A nanobody against UPF0235 protein AUK55_01525

A leucine on one of the target's strands sits in the middle of this site, with three side chains of the starting nanobody gathered around it. The target is UPF0235 protein AUK55_01525, from Thermodesulfobacteriota. None of these binders has been made or assayed, so structures and outcomes alike are computed.

Target sequence: MSGWPCLRATEAGVLLELAIQPRAGGNGIVGLHDGVLKVRLTAPPVEGAANKACIQLLAKTFGVPKSRITLLKGAKARRKTVFLAQLARVDAERILDHLNLER

Starting nanobody: QVQLQESGGGLVQPGGSLRLSCAASGLTSSNYAVGWFRQAPGKEREFVAMIFVPADYTDYADSVKGRFTISRDNGKNTVYLQMDSLKPEDTAVYYCAAGDKPEDDLSGEEAYDSWGQGTQVTVSS

Predicted structure:
Amino acid sequence: MSGWPCLRATEAGVLLELAIQPRAGGNGIVGLHDGVLKVRLTAPPVEGAANKACIQLLAKTFGVPKSRITLLKGAKARRKTVFLAQLARVDAERILDHLNLER
Amino acid sequence: QVQLQESGGGLVQPGGSLRLSCAASGLTSSNYAVGWFRQAPGKEREFVAMIFVPADYTDYADSVKGRFTISRDNGKNTVYLQMDSLKPEDTAVYYCAAGDKPEDDLSGEEAYDSWGQGTQVTVSS
Repeated sequence: MSGWPCLRATEAGVLLELAIQPRAGGNGIVGLHDGVLKVRLTAPPVEGAANKACIQLLAKTFGVPKSRITLLKGAKARRKTVFLAQLARVDAERILDHLNLER
Repeated sequence: QVQLQESGGGLVQPGGSLRLSCAASGLTSSNYAVGWFRQAPGKEREFVAMIFVPADYTDYADSVKGRFTISRDNGKNTVYLQMDSLKPEDTAVYYCAAGDKPEDDLSGEEAYDSWGQGTQVTVSS
């Protein structure tokens, strides 16, 4: 669906494209920017810390345990691809809609 | 215990093709990645390609994009690496690896906790 192009449905969950804004004042989902989900993190741009903070934020945001979240690409990059297992695209979209995010 | 067995390596001329297979057994997770890595003599082992199951998300090293294709058979734990337009620079021992650790980048070796013994690919005129 075109409402959240950062999401792609798969048979077993959803793929999410995101971009990290590091060194922010707080962790949070910012909104849709250039077709990807912009995410703020306080973590320094140190490879492991930002990735861990990102996964923790996504788990809280989408209501899924961290064990269902897999970083597929972008460990050393601000642009990341993440898989959220056992989450339907429609449910992910509903969650994002309720956050009143910028589009 | 996860066990991986590569096959399909060999000697081939530049411009030729090979298909590597990685047969996996003992996988208990429904979400896992299979990666191919390669190591040339005197060099560090490097990422080649990966496929993440069940999403069938794939990624490739820039050096092999457009020439190599990773795939899997449906319903079996066998992953293939089709290698076309081979170059002498592709000469290496190729390893398959498997893993299911969520917080790791699947292009990195750290994401994979099970490794095959490797199969030699030699591209020479």

Numbering runs sequentially along each chain, without an antibody scheme. That leucine is Leu72, and the target's Thr70, Leu15, Thr81 and Phe83 extend the strand surface around it, with Lys73 alongside. The nanobody lays CDR2 across this surface and CDR3 along the stretch from Thr70 to Ala75. Each variant carries one substitution in the binder and is compared with the incumbent, the best design so far.

We begin with phenylalanine in place of Pro54, a CDR2 residue resting on Ala12 in a target loop. Relative to the incumbent, this seems in the model to leave complex formation unaffected. The ring keeps Ala12 and reaches the target's Phe83, but the added contact brings no evident gain.

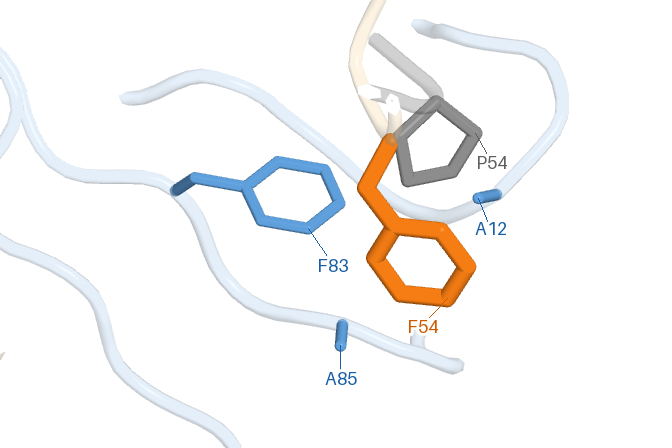
Phenylalanine in place of Pro54 near Ala12, Phe83 and Ala85, with the old side chain gray, the new one orange and target residues blue. Each close-up shows one of several predicted models, with close polar atoms joined by dashes; a bond that most other predictions lack is treated as absent in the text.

Next is leucine in place of Phe52, whose ring in CDR2 lies against the target's Thr70, Leu72 and Phe83. The predicted call is worse. The variant has no reliable pose, so its contacts cannot be read. Leucine is still hydrophobic, but probably lacks the broad, flat face needed to span those residues.

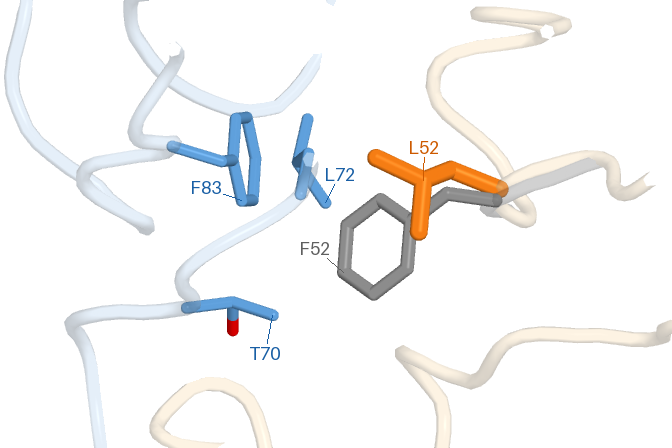
Leucine in place of Phe52, overlaid on the earlier pose, with target Thr70, Leu72 and Phe83.

Arginine in place of Tyr57 changes the other CDR2 ring on this surface, which covers the target's Leu15, Leu72 and Thr81. The complex is predicted to hold together far less tightly than the incumbent's, and no trustworthy pose emerges. A flexible, charged side chain is presumably a poor substitute for a ring on a largely nonpolar patch.

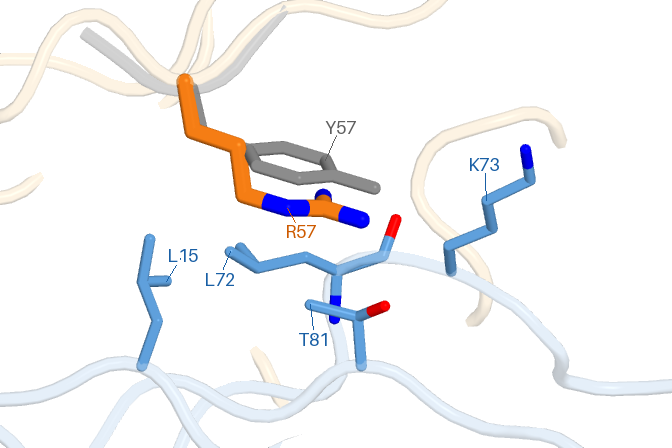
Arginine in place of Tyr57, overlaid on the earlier pose, with target Leu15, Leu72, Lys73 and Thr81.

In CDR3, we have histidine in place of Asp105, which leans on the target's Lys73 and Ala75 and hydrogen bonds to the backbone of Gly74 and Ala75. This leaves the modelled hold on the target about as it was. Histidine gives up those bonds and lies against Leu71 and Ala75, so new packing may offset the lost polar contacts.

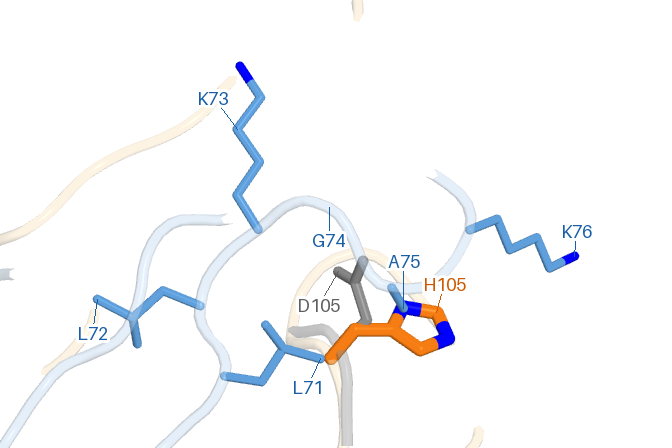
Histidine in place of Asp105, beside the target segment from Leu71 to Lys76.

Leucine in place of Pro102 alters a CDR3 residue that touches the target's Thr70 and makes a backbone-to-backbone hydrogen bond with Leu71. Complex formation appears essentially unchanged in the prediction. Leucine keeps both interactions and adds Ser67, a small polar neighbor that probably offers it little. The starting design remains the incumbent.

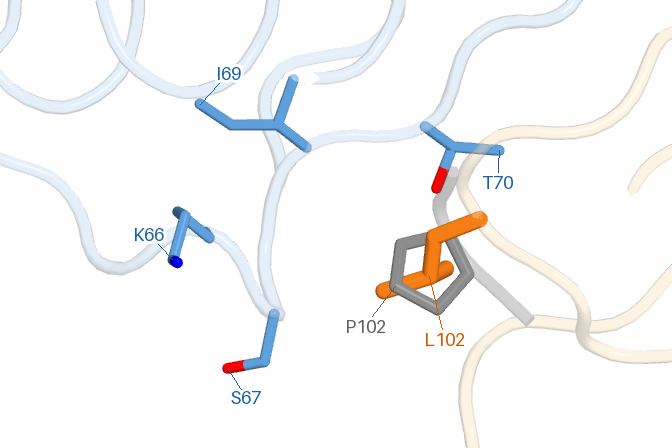
Leucine in place of Pro102, with target Lys66, Ser67, Ile69 and Thr70.

Back in CDR2, leucine in place of Pro54 revisits the contact with the target's Ala12. The computed verdict is better, and this variant becomes the incumbent. Leucine touches both Ala12 and Phe83. Phenylalanine reached the same pair without benefit, so the contacts alone do not explain the difference; the smaller, branched side chain may simply fit more comfortably.

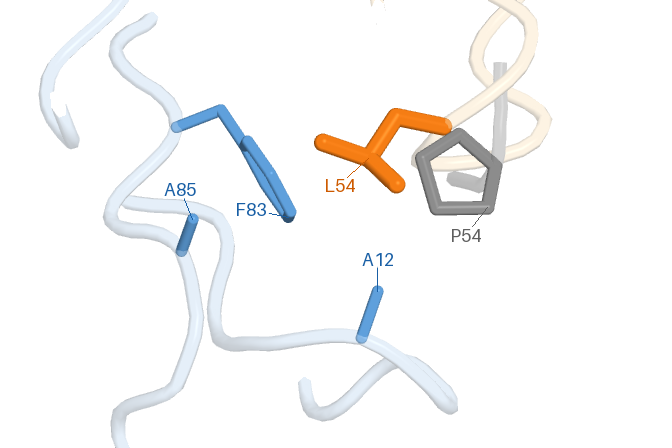
Leucine in place of Pro54, with target Ala12, Phe83 and Ala85.

With Leu54 carried forward, the next variant has tyrosine in place of Pro102, which now only grazes the target's Thr70. It is expected to bind less tightly than the incumbent. Tyrosine meets Ser67 and Thr70 and makes the backbone bond to Leu71, just as leucine did here without penalty. The cause is unclear, though a bulky ring may be harder for the loop to accommodate.

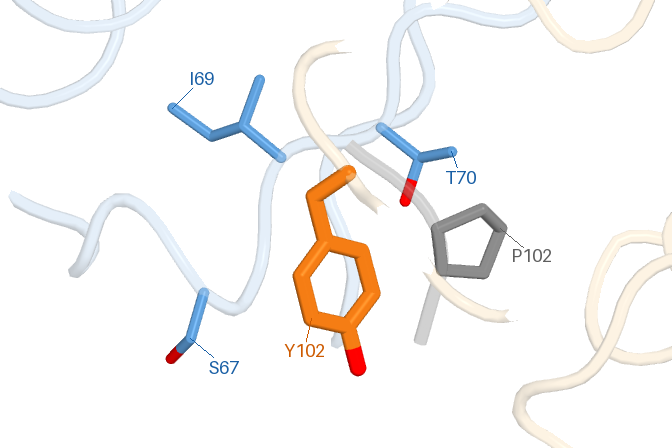
Tyrosine in place of Pro102, with the earlier binder overlaid on the new pose, near target Ser67, Ile69 and Thr70.

Aspartate in place of Leu106 puts a charge where CDR3 presses on the target's Leu72. This loosens the predicted hold. Aspartate scarcely reaches Leu72, the pose shifts, and the binder's Asp105 loses its hydrogen bond to the Ala75 backbone. A short carboxylate likely cannot repay the cost of shedding water beside a leucine.

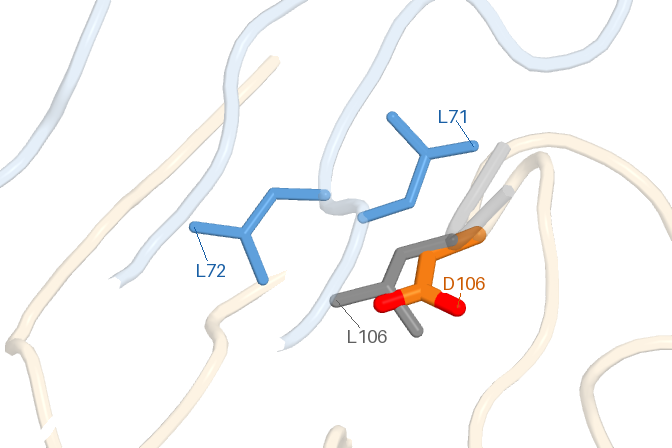
Aspartate in place of Leu106, with target Leu71 and Leu72.

Next door comes isoleucine in place of Asp105, the residue that contacts the target's Lys73 and Ala75 and bonds to the loop backbone. The model suggests that this disfavors complex formation. Isoleucine touches only Gly74, although the binder's Pro102 settles onto Thr70. Histidine also gave up the hydrogen bonds, so the trouble may be losing them without comparable packing in return.

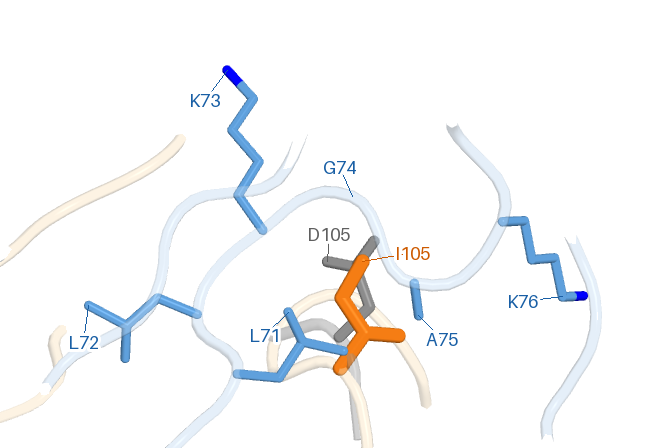
Isoleucine in place of Asp105, beside target residues Leu71 through Lys76.

Serine in place of Ala55 adds a hydroxyl to a CDR2 methyl group that sits against the target's Phe83. The prediction comes out far worse, with no dependable pose. That is a large response to a single oxygen, and suggests a snug, nonpolar spot where a hydroxyl finds neither room nor a partner.

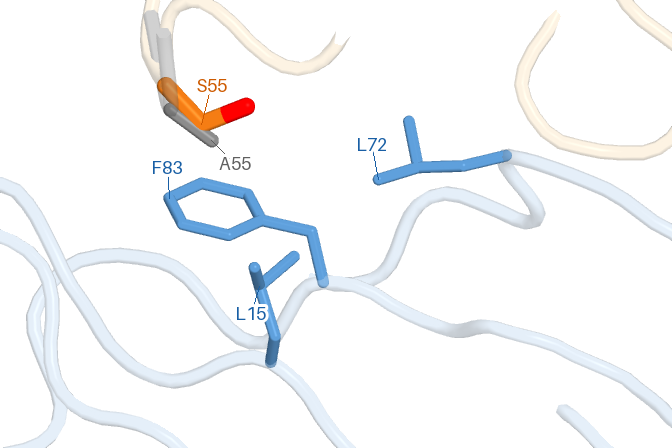
Serine in place of Ala55, with target Leu15, Leu72 and Phe83.

Glycine in place of Ala55 instead removes that methyl group from Phe83. The modelled complex is less tight than the incumbent's, though the loss is smaller than with serine. Glycine merely brushes the target's Thr10, Leu15 and Phe83. It probably leaves a small gap and a more mobile loop, a milder problem than an intruding polar group.

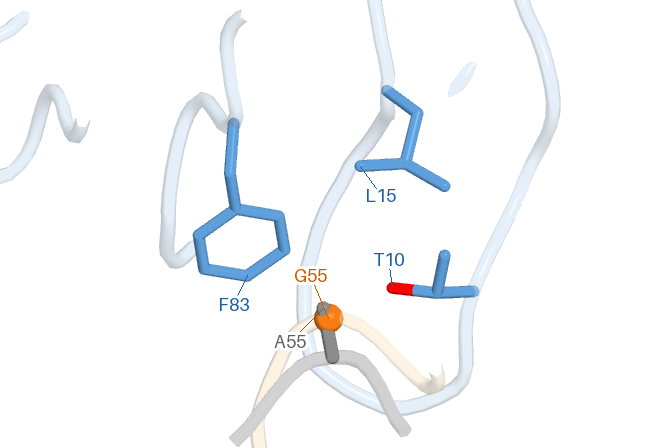
Glycine in place of Ala55, with target Thr10, Leu15 and Phe83.

Serine in place of Asp104 changes a CDR3 residue in only glancing contact with the target's Leu71. The predicted grip stays much the same. Serine makes an equally faint contact, so the carboxylate seems to contribute little in this design, and the incumbent stands.

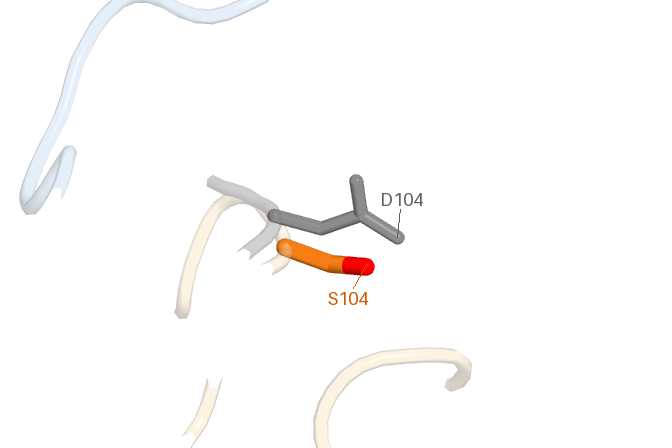
Serine in place of Asp104, with no target residue near enough to be drawn.

Alanine in place of Tyr57 takes away the ring lying over the target's Leu15, Leu72 and Thr81. Relative to the incumbent, this is predicted to disfavor complex formation strongly. No convincing pose remains. Alanine brings no charge, so arginine's loss need not have been electrostatic; the missing ring could account for both.

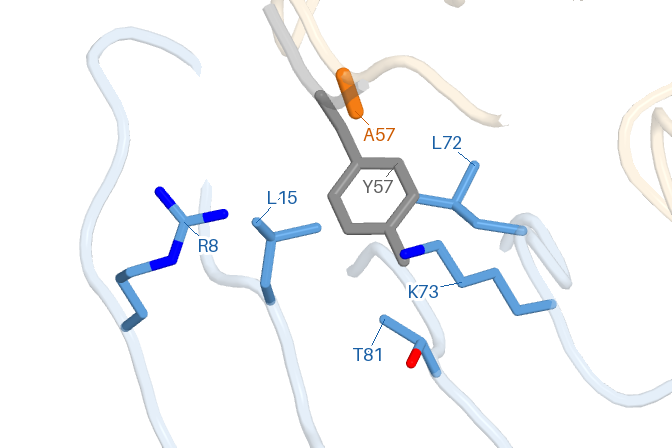
Alanine in place of Tyr57, with target Arg8, Leu15, Leu72, Lys73 and Thr81.

Threonine in place of Tyr57 offers the same patch a hydroxyl on a short, branched side chain. The computed call is far worse, and the placement of the binder is again uncertain. A hydroxyl so near the backbone apparently cannot stand in for tyrosine's reach and surface.

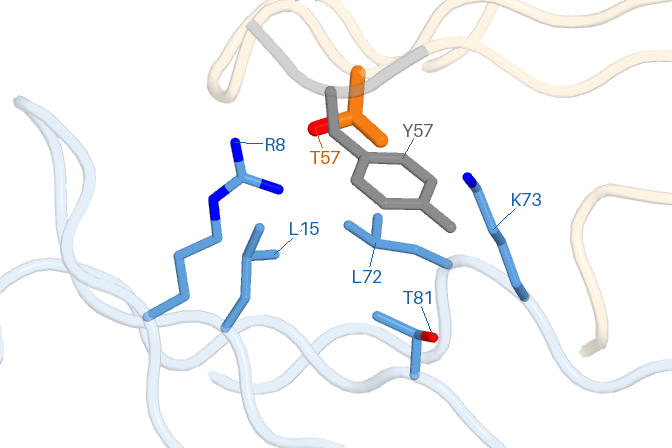
Threonine in place of Tyr57, with target Arg8, Leu15, Leu72, Lys73 and Thr81.

Glycine in place of Asp59 removes the CDR2 side chain that lies against the target's Lys73 and forms a salt bridge with it. This variant is predicted to bind less tightly. Glycine has no persistent contact, and although the binder's Glu103 gains one with Ile55 on a target helix, it does not compensate. The acid may be especially useful because the binder's framework Lys65 brings another positive charge close to Lys73.

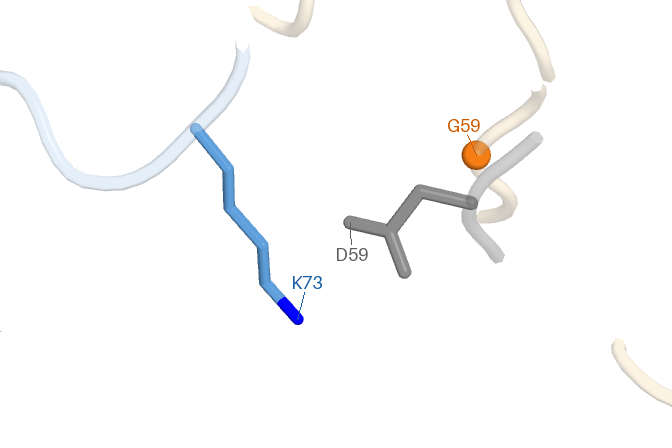
Glycine in place of Asp59, with target Lys73.

Then comes threonine in place of Ala111, a CDR3 position with no lasting contact with the target. It leaves the computed hold far tighter, and the variant becomes the incumbent. Threonine makes no steady contact either. Elsewhere in the loop, Glu103 gains a backbone-to-backbone hydrogen bond with the target's Leu71 and Asp104 settles against that residue, while Asp105 loses its bond to the Ala75 backbone. The effect looks indirect: threonine may support a CDR3 conformation that lies better along the target strand.

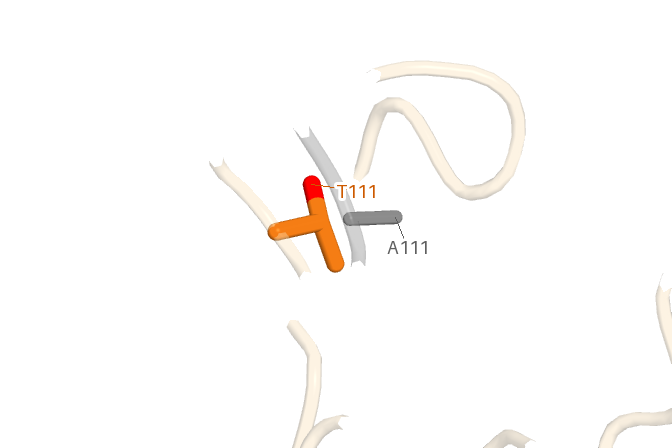
Threonine in place of Ala111, with no target residue within drawing range.

With Leu54 and Thr111 both retained, tryptophan in place of Phe52 enlarges the ring on the target's Thr70, Leu72 and Phe83. In the model this seems to work heavily against complex formation, and no pose is well defined. Since leucine also lost ground, the position probably calls for a particular shape, with the indole too large to fit.

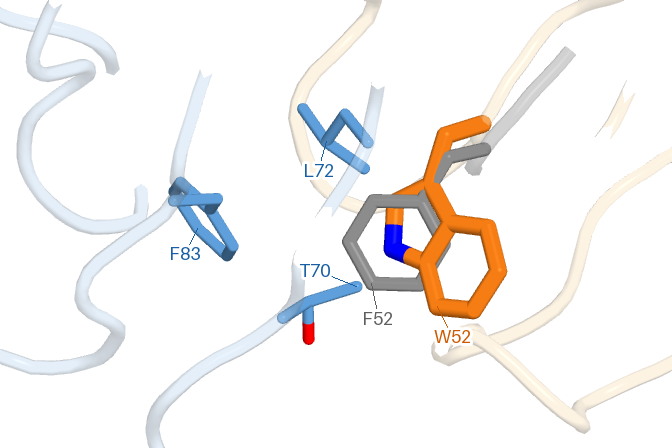
Tryptophan in place of Phe52, with target Thr70, Leu72 and Phe83.

Histidine in place of Tyr57 keeps an aromatic ring at the position covering the target's Leu15, Leu72 and Thr81. The predicted verdict is far worse. Histidine retains only Leu72, which the binder's Leu106 also moves in to touch. The smaller, more polar ring seems unable to span the patch, in keeping with the other replacements here.

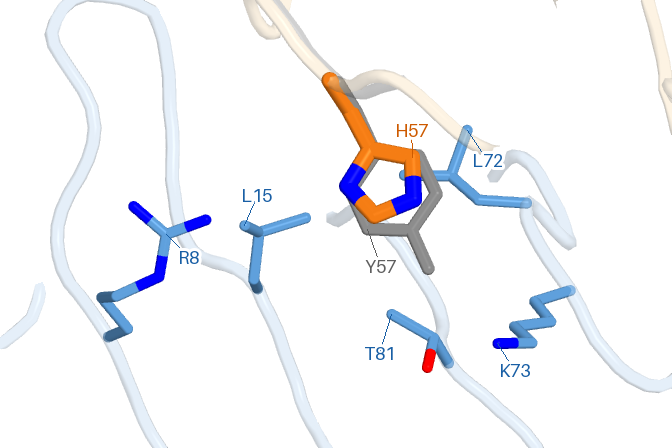
Histidine in place of Tyr57, with target Arg8, Leu15, Leu72, Lys73 and Thr81.

Methionine in place of Phe52 presents a flexible, nonpolar chain to the target's Thr70, Leu72 and Phe83. The complex is expected to be much less tight than the incumbent's. Methionine holds only Leu72, and while the binder's Leu106 gains contact there, its Tyr57 loses Leu15. The phenyl ring may therefore both fill its own space and help seat the neighboring tyrosine.

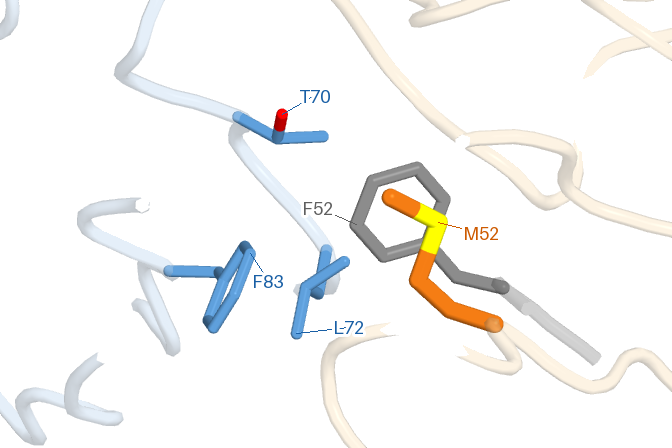
Methionine in place of Phe52, with target Thr70, Leu72 and Phe83.

The best design overall has leucine in place of Pro54 and threonine in place of Ala111. It is predicted to bind far better than the starting nanobody, and its interface is modelled with confidence.

Final nanobody: QVQLQESGGGLVQPGGSLRLSCAASGLTSSNYAVGWFRQAPGKEREFVAMIFVLADYTDYADSVKGRFTISRDNGKNTVYLQMDSLKPEDTAVYYCAAGDKPEDDLSGEETYDSWGQGTQVTVSS

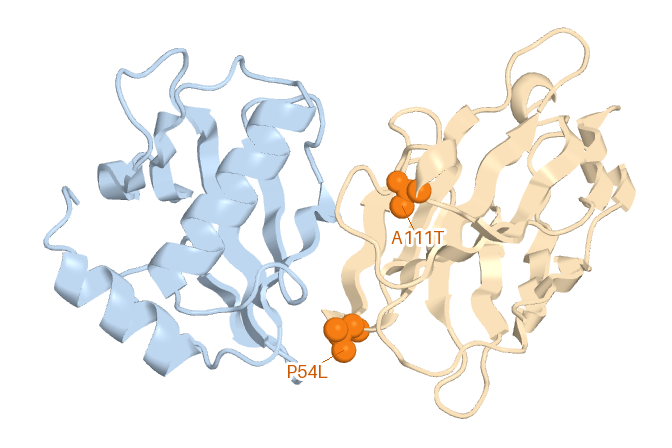
The whole final complex, with the target pale blue, the binder pale orange and the side chains that differ from the start as orange spheres.

What the predictions favor against this target is closely fitted, largely nonpolar cover for its strand surface. The binder's Phe52 spans Thr70, Leu72 and Phe83, and its Tyr57 spans Leu15, Leu72 and Thr81; every replacement tried for either ring fares worse. Beside the target's Phe83, the preference is for alanine at binder position 55 and leucine at 54. An acid at 59 answers the target's Lys73.

In CDR3, the predictions favor backbone pairing with the target's Leu71, made by Glu103 in the final design and apparently helped from outside the interface by Thr111. There is some latitude, since leucine at 102, serine at 104 and histidine at 105 are each tolerated in earlier designs, though none helps. The changes to avoid are resizing either CDR2 ring, adding a hydroxyl or removing the methyl at 55, dropping the salt bridge at 59, and placing tyrosine at 102, isoleucine at 105 or a carboxylate at 106 beside the target's Leu72.